# Changing a minibinder against PTS sugar transporter subunit IIB

The target was PTS sugar transporter subunit IIB from the Terrabacteria group, possibly a single domain of it.

Target sequence: MPVKTIMLVCNAGMSTSMLVNKMNQVVEKENKEYTIFAVSSSRVQEEIASKNIDLILLGPQIRYMEDSIKSQVGDVPVHVIDMLDYGTMNAAHVLQTVEDYIMKDDTNE

Starting binder sequence: NIIKDLRKIVEKLKDMKENMSPEEREEPLENIIATIDILEGEGRGNKKFLEILIKALELVLELVSDPEQKAEAKEYIEEERKLLAAQ

This is the structural model for those sequences.
Amino acid sequence: MPVKTIMLVCNAGMSTSMLVNKMNQVVEKENKEYTIFAVSSSRVQEEIASKNIDLILLGPQIRYMEDSIKSQVGDVPVHVIDMLDYGTMNAAHVLQTVEDYIMKDDTNE
Amino acid sequence: NIIKDLRKIVEKLKDMKENMSPEEREEPLENIIATIDILEGEGRGNKKFLEILIKALELVLELVSDPEQKAEAKEYIEEERKLLAAQ
Repeated sequence: MPVKTIMLVCNAGMSTSMLVNKMNQVVEKENKEYTIFAVSSSRVQEEIASKNIDLILLGPQIRYMEDSIKSQVGDVPVHVIDMLDYGTMNAAHVLQTVEDYIMKDDTNE
Repeated sequence: NIIKDLRKIVEKLKDMKENMSPEEREEPLENIIATIDILEGEGRGNKKFLEILIKALELVLELVSDPEQKAEAKEYIEEERKLLAAQ
């Protein structure tokens, strides 16, 4: 499968870098091919213009920006991370949600 | 009630400091940090919230072991102090 690029969007805090690190640990452990990184909400347009982003994940603390970000990114899917997954740092379940979205795009449902 | 939730977090952090070894607190501390970040998004416009948040982050700084996490906690505290001063 081609490598998929997942961009997490955040504003303040320490937890998005922690979540990205944990997700990358799962990716490595399970030999999956994802590129996963985080940017601030102010850099979303720049990143979309310079990279081929397959999925955008929003931290729940910036859920209020969901419509704004969707308007900036065209057809790129945008998903708000489940608050329970985020608050418990459940990187495996966040990644499972990513895979469910990507599998939906790759297969006829 | 985000102020009430944040005060509970401060009490949890104090309990972890007194009752858990650094290894025992690693995972619960990550969960608390994620919760703090969620609450910060809702409470960043409130002076009293920011005052309590900074106290919570100072406890986080004391409890994290990793040098990168300590640096991140110091930066977080500095940014929230700037925000508080601008209120």

Every structure and binding outcome here came from computation, and none was measured.

Mutant 1 put glutamine in place of the binder's Ile38, which lay against the target's Pro60, Met83 and Tyr86. Against the starting design, it was predicted to lose on binding, and it was dropped. The complex could not be modelled reliably, but a polar amide probably suited this hydrophobic patch less well than isoleucine.

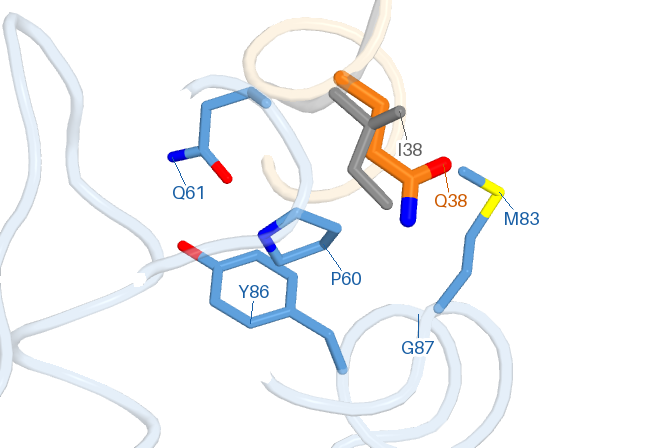
Glutamine in place of Ile38 near Pro60, Met83 and Tyr86, with the old side chain gray, the new one orange and target residues blue. These views use one predicted model apiece and draw its polar contacts as dashes; some don't hold up in repeat predictions, and the text doesn't count them.

Mutant 2 had arginine in place of Glu30, threonine in place of Ile33 and aspartate in place of Ala34. On the target, Glu30 touched Met18 and formed a salt bridge with Lys22, Ile33 met Met14 and Met18, and Ala34 met Tyr86, Gly87 and Met89. Affinity was estimated to be lower than that of the current lead, still the starting design. No dependable structure emerged, though both repulsion from Lys22 and polar groups on hydrophobic surface were plausible causes.

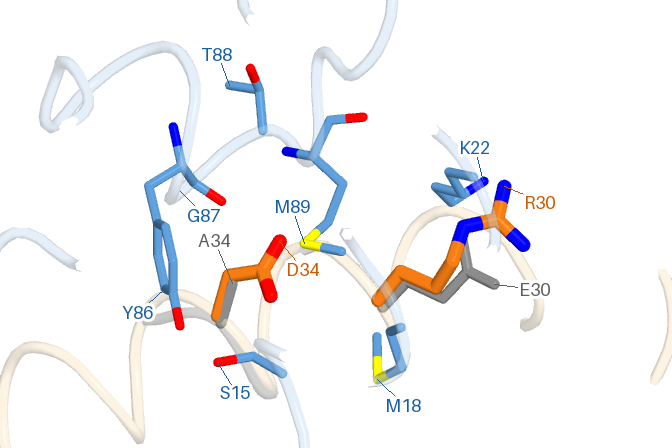
Aspartate at 34 and arginine at 30, overlaid on the earlier design's pose near the target's Met18, Lys22 and Tyr86.

Mutant 3 carried leucine in place of Ala34, beside the target's Tyr86 and Gly87, and lysine in place of Glu40, which grazed the target's Ala12. The binder was now expected to bind less readily, so neither change stayed. Its placement was uncertain. Leucine may have been too large for a spot that held only a methyl group, although the charge reversal could also have mattered.

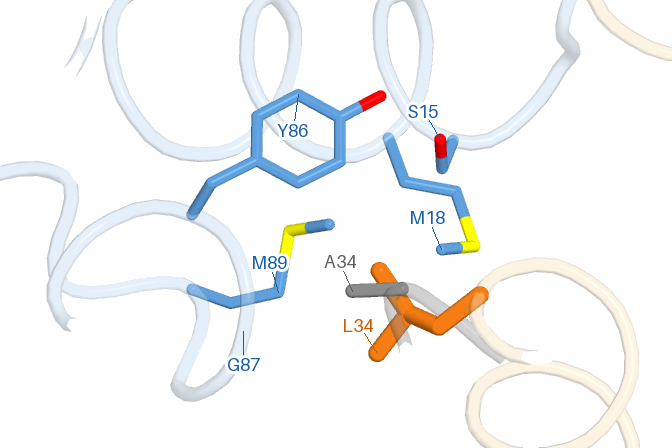
Leucine in place of Ala34, near the target's Tyr86, Gly87 and Met89.

Mutant 4 combined arginine in place of Ala34, proline in place of Val60 and methionine in place of Glu72. Ala34 faced the target's Tyr86 and Gly87, Val60 brushed its Met14, and Glu72 touched Met14 while hydrogen bonding to Ser17. Predicted binding went down, and the current lead stood. Without a trustworthy model, the possible causes included crowding at 34, a proline disturbing the third helix and the loss of a polar partner for Ser17.

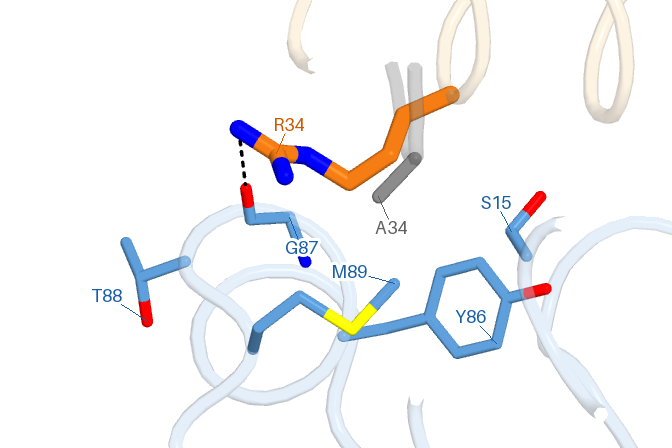
Arginine in place of Ala34, near the target's Tyr86, Gly87 and Thr88.

Mutant 5 placed glutamine at both Asn31, which touched the target's Thr88, and Glu68, which had no lasting contact. It was predicted to beat the current lead on binding and took its place. Gln31 still met Thr88, Gln68 stayed clear of the target, and the binder's Tyr76 gained a contact with Ala12. These small differences did not clearly explain the gain.

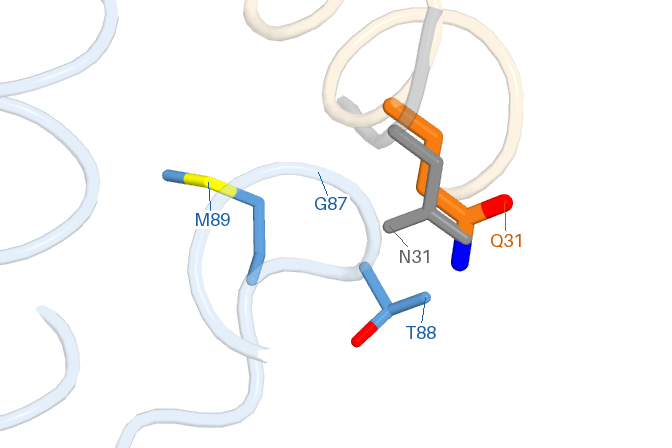
Glutamine in place of Asn31, near the target's Gly87, Thr88 and Met89.

Mutant 6 had glutamine in place of Glu30, tryptophan in place of Ile38 and valine in place of Tyr76. The old residues respectively paired with the target's Lys22, met its Pro60, Met83 and Tyr86, and covered its Ala12, Gly13 and Met14. Estimated affinity was far below that of the current lead, and the mutant was discarded. Its geometry was unresolved, but it gave up a charge pair, added bulk at 38 and removed a broad ring, any of which could have hurt.

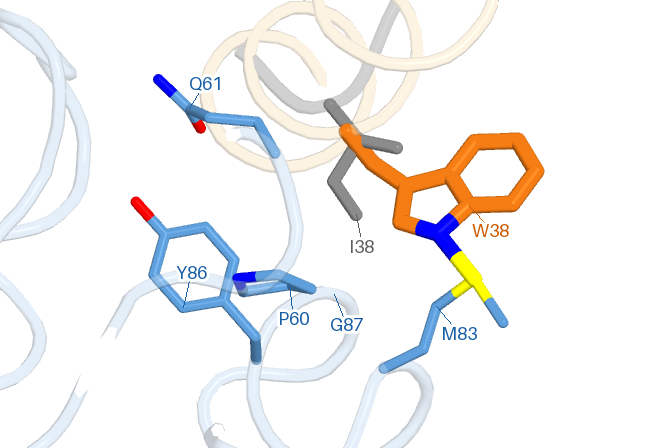
Tryptophan in place of Ile38, near the target's Pro60, Met83 and Tyr86.

Mutant 7 used valine in place of Ala34, which touched the target's Tyr86 and Gly87, and isoleucine in place of Tyr76, which lay over its Ala12 to Met14. The binder was predicted to engage the target less readily, and both changes were dropped. No reliable arrangement was found. Hydrophobicity alone was apparently insufficient: valine may have crowded the target, or isoleucine may have covered the loop less well than a flat ring.

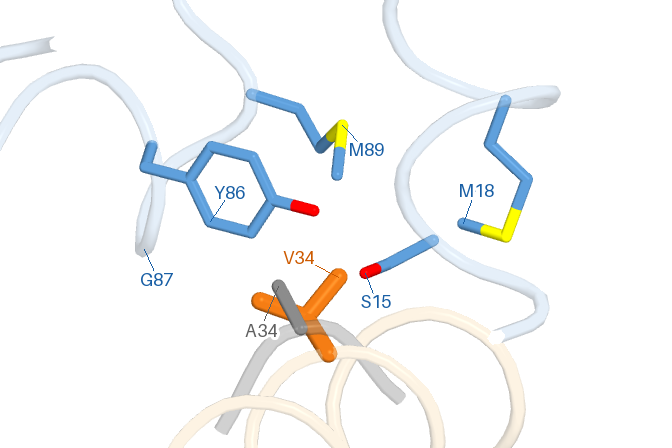
Valine in place of Ala34, near the target's Tyr86, Gly87 and Met89.

Mutant 8 had valine in place of Ile33, which met the target's Met14, Ser15 and Met18, and tyrosine in place of Gln69, which only skimmed those methionines. Computed binding went up, and this became the current lead. Val33 kept the same partners, while Tyr69 settled against Met14 and Met18 and hydrogen bonded to the target's Asn21. The binder's Gln31 also gained a hydrogen bond to the Thr88 backbone. Aromatic rings pair well with methionine, making tyrosine a plausible contributor, though it was not tested alone.

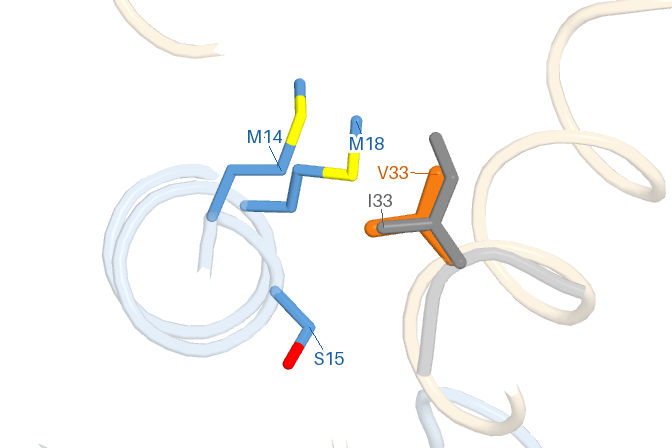
Valine in place of Ile33, near the target's Met14, Ser15 and Met18.

Mutant 9 brought aspartate in place of Val33, isoleucine in place of Val60 and methionine in place of Tyr76. All the old residues touched the target's Met14, Val60 only faintly, with Val33 also reaching Ser15 and Met18, and Tyr76 reaching Gly13. Against the current lead it was predicted to lose heavily, and it was set aside. The model was too uncertain to show why, although burying a charge between methionines would probably be costly.

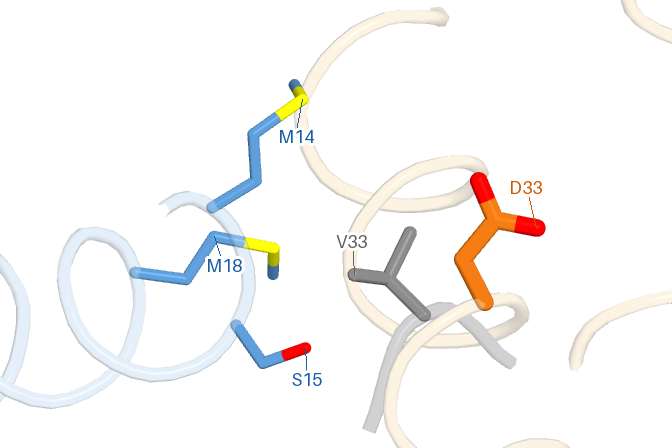
Aspartate in place of Val33, near the target's Met14, Ser15 and Met18.

Mutant 10 put phenylalanine in place of Glu30, which touched the target's Met18 and paired with its Lys22. Its estimated affinity was lower than the current lead's, so glutamate stayed. Phe30 lay against Met18, Lys22 and Met89, while the binder's Glu27 took up a salt bridge with Lys22 and its Gln68 hydrogen bonded to Asn21. These additions apparently did not repay the loss of the acid at 30.

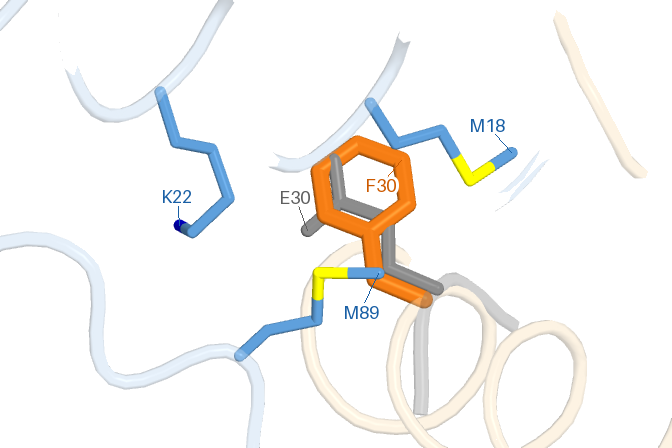
Phenylalanine in place of Glu30, near the target's Met18, Lys22 and Met89.

Mutant 11 had serine in place of Asp66, a binder loop residue with no persistent target contact. The binder was expected to bind about as before, and the current lead was retained. Serine made no lasting contact either, which probably explained the indifference.

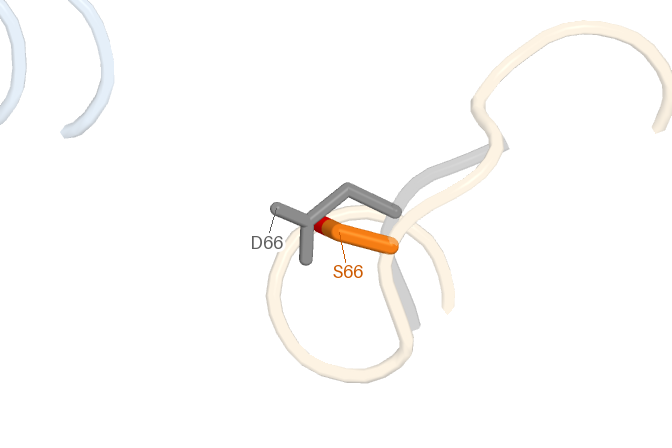
Serine in place of Asp66, with no target residue close enough to draw.

Mutant 12 carried aspartate in place of Glu27, leucine in place of Ile32 and lysine in place of Glu51. None of the old residues touched the target consistently in the current lead. Predicted binding rose, and all three changes were carried forward. Asp27 formed a salt bridge with the target's Lys22 and the binder's Glu30 gained contact with Met89, while Leu32 and Lys51 stayed out of the interface. Another acid beside Lys22 was a plausible reason, but indirect effects of the other changes remained possible.

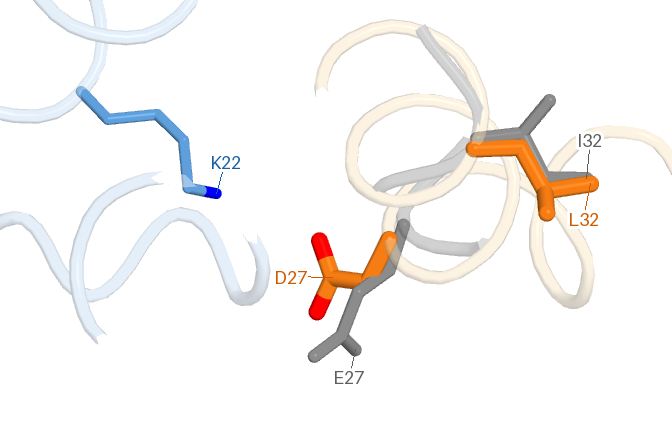
Aspartate in place of Glu27 and leucine in place of Ile32, with the target's Lys22.

Mutant 13 had valine in place of Ala34, next to the target's Tyr86 and Gly87, and phenylalanine in place of Tyr69, which met its Met14 and Met18 and hydrogen bonded to Asn21. It was predicted to lose to the current lead by a wide margin and was not kept. No credible complex was obtained. Phenylalanine lacked the hydroxyl for Asn21, but valine at 34 had also appeared in an earlier losing mutant, so either could have been responsible.

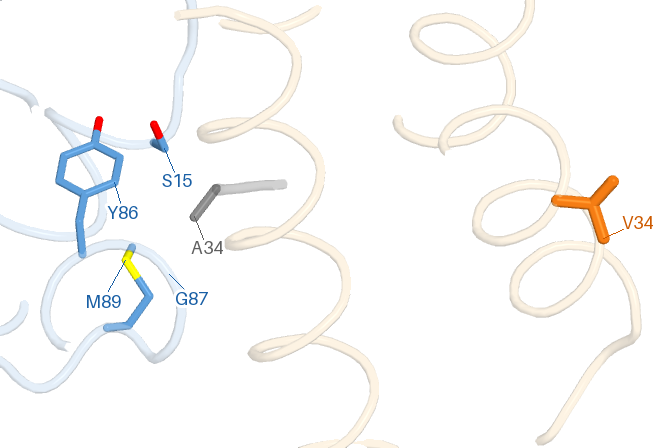
Valine in place of Ala34, overlaid on the earlier design's pose near the target's Tyr86, Gly87 and Met89.

Mutant 14 put leucine in place of both Val33 and Ile38, and phenylalanine in place of Val60. On the target, Val33 met Met14, Ser15 and Met18, Ile38 met Met83 and Tyr86, and Val60 met Met14. Affinity was estimated to be much lower than the current lead's, which remained in place. The binding mode was unclear. Since every replacement was hydrophobic, a mismatch of size or shape seemed likely.

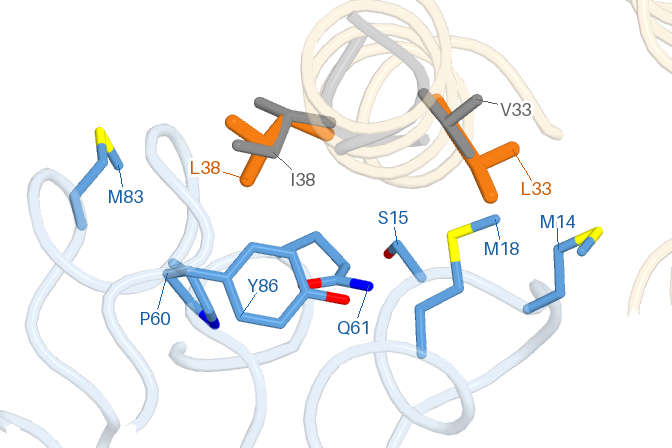
Leucine in place of Val33 and Ile38, near the target's Met14, Met18, Met83 and Tyr86.

Mutant 15 combined phenylalanine in place of Glu30, serine in place of Gln31 and tyrosine in place of Ala73. Glu30 touched the target's Met18 and Met89 and paired with Lys22, Gln31 hydrogen bonded to its Thr88 backbone, and Ala73 met its Met14. The binder was now predicted to bind far less readily, and nothing was kept. The structure was uncertain. Phe30 had already been unfavorable alone, while serine may have fallen short of Thr88 and tyrosine may have crowded Met14.

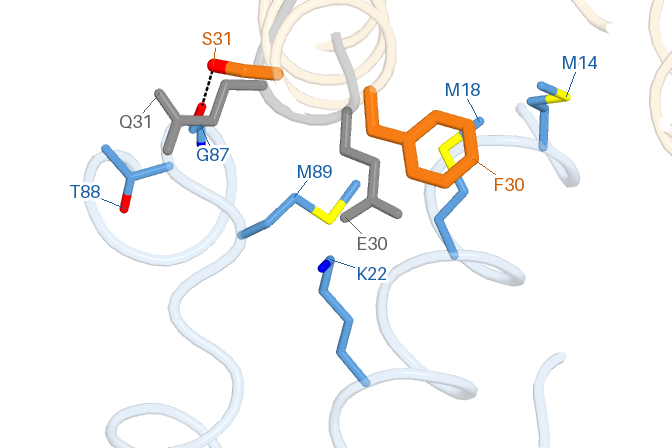
Phenylalanine in place of Glu30 and serine in place of Gln31, near the target's Met18, Lys22 and Thr88.

Mutant 16 had isoleucine in place of Gln31, alanine in place of Asp37 and arginine in place of Tyr76. Gln31 bonded to the target's Thr88 backbone, and Tyr76 covered its Gly13 and Met14. Asp37 touched Gly13 and hydrogen bonded to the backbone of Met14 and Ser15 and to the Ser15 side chain. Computed binding fell sharply, leaving the current lead unchanged. No dependable model resulted. A carboxylate suits the exposed backbone NH groups where a helix begins, so losing Asp37 was a strong suspect, though not an isolated one.

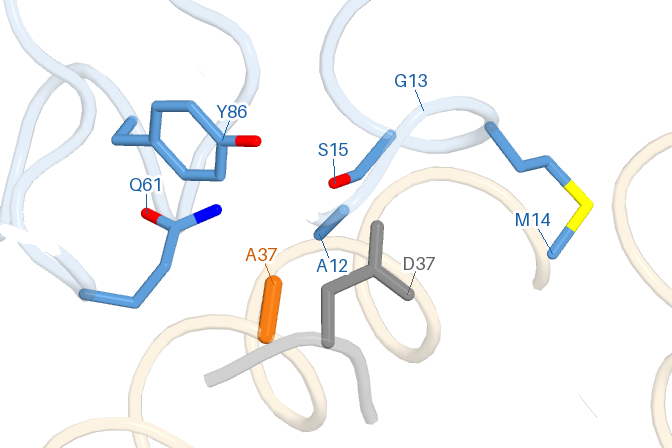
Alanine in place of Asp37, near the target's Gly13, Met14 and Ser15.

Mutant 17 put proline in place of Gly41, which had no stable target contact. It was predicted to win on binding against the current lead and was adopted. Pro41 rested against the target's Gln61. The ring probably helped by supplying contact surface that glycine lacked, and perhaps by stiffening the end of the binder's second helix.

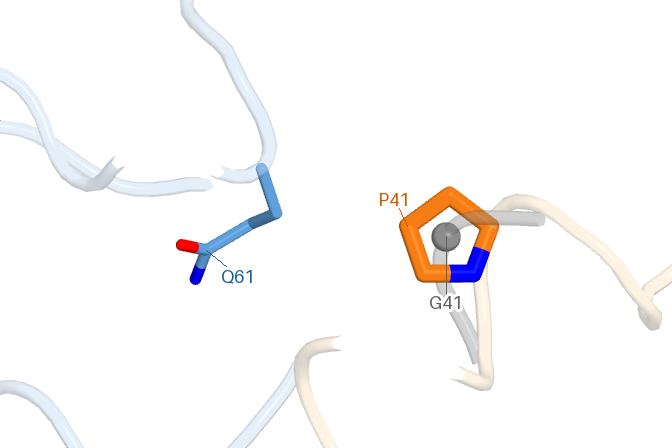
Proline in place of Gly41, beside the target's Gln61.

Mutant 17 was the best design overall, with a confidently modelled interface and far better predicted binding than the start. It carried Asp27, Gln31, Leu32, Val33, Pro41, Lys51, Gln68 and Tyr69.

Final binder sequence: NIIKDLRKIVEKLKDMKENMSPEEREDPLEQLVATIDILEPEGRGNKKFLKILIKALELVLELVSDPQYKAEAKEYIEEERKLLAAQ

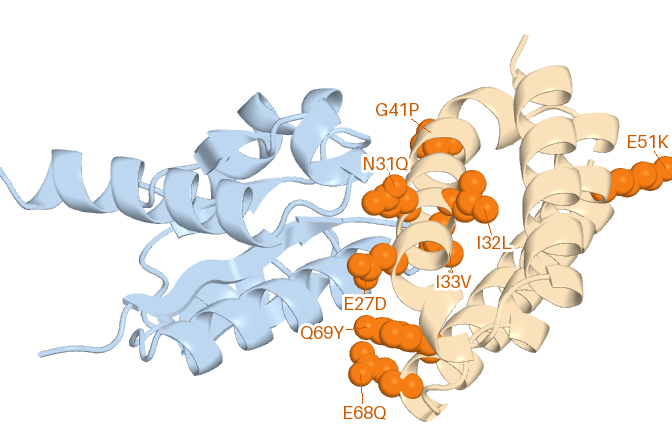
The final complex, with the target pale blue, the binder pale orange and side chains that differ from the start as orange spheres.

The predictions favored a binder that surrounded the target's Met14 and Met18 with closely fitting side chains: Val33 and Tyr69 against both, and Val60, Ala73 and Tyr76 against Met14. Along the target's Met83 to Gly87, they favored isoleucine at binder position 38 and a small alanine at 34, with proline at 41 reaching the target's Gln61.

The favored polar groups each had a partner on the target. Asp37 met the Met14 and Ser15 backbone, Asp27 and Glu30 paired with Lys22, Gln31 reached the Thr88 backbone, Glu72 bonded to Ser17, and Gln68 and Tyr69 bonded to Asn21.

The clearest things to avoid, from changes tested alone, were polar glutamine at 38 and phenylalanine in place of the acid at 30. Enlarging Ala34, placing a charge at 33, and replacing Asp37 or Tyr76 also accompanied predicted losses, but only alongside other changes, so those cautions were less certain.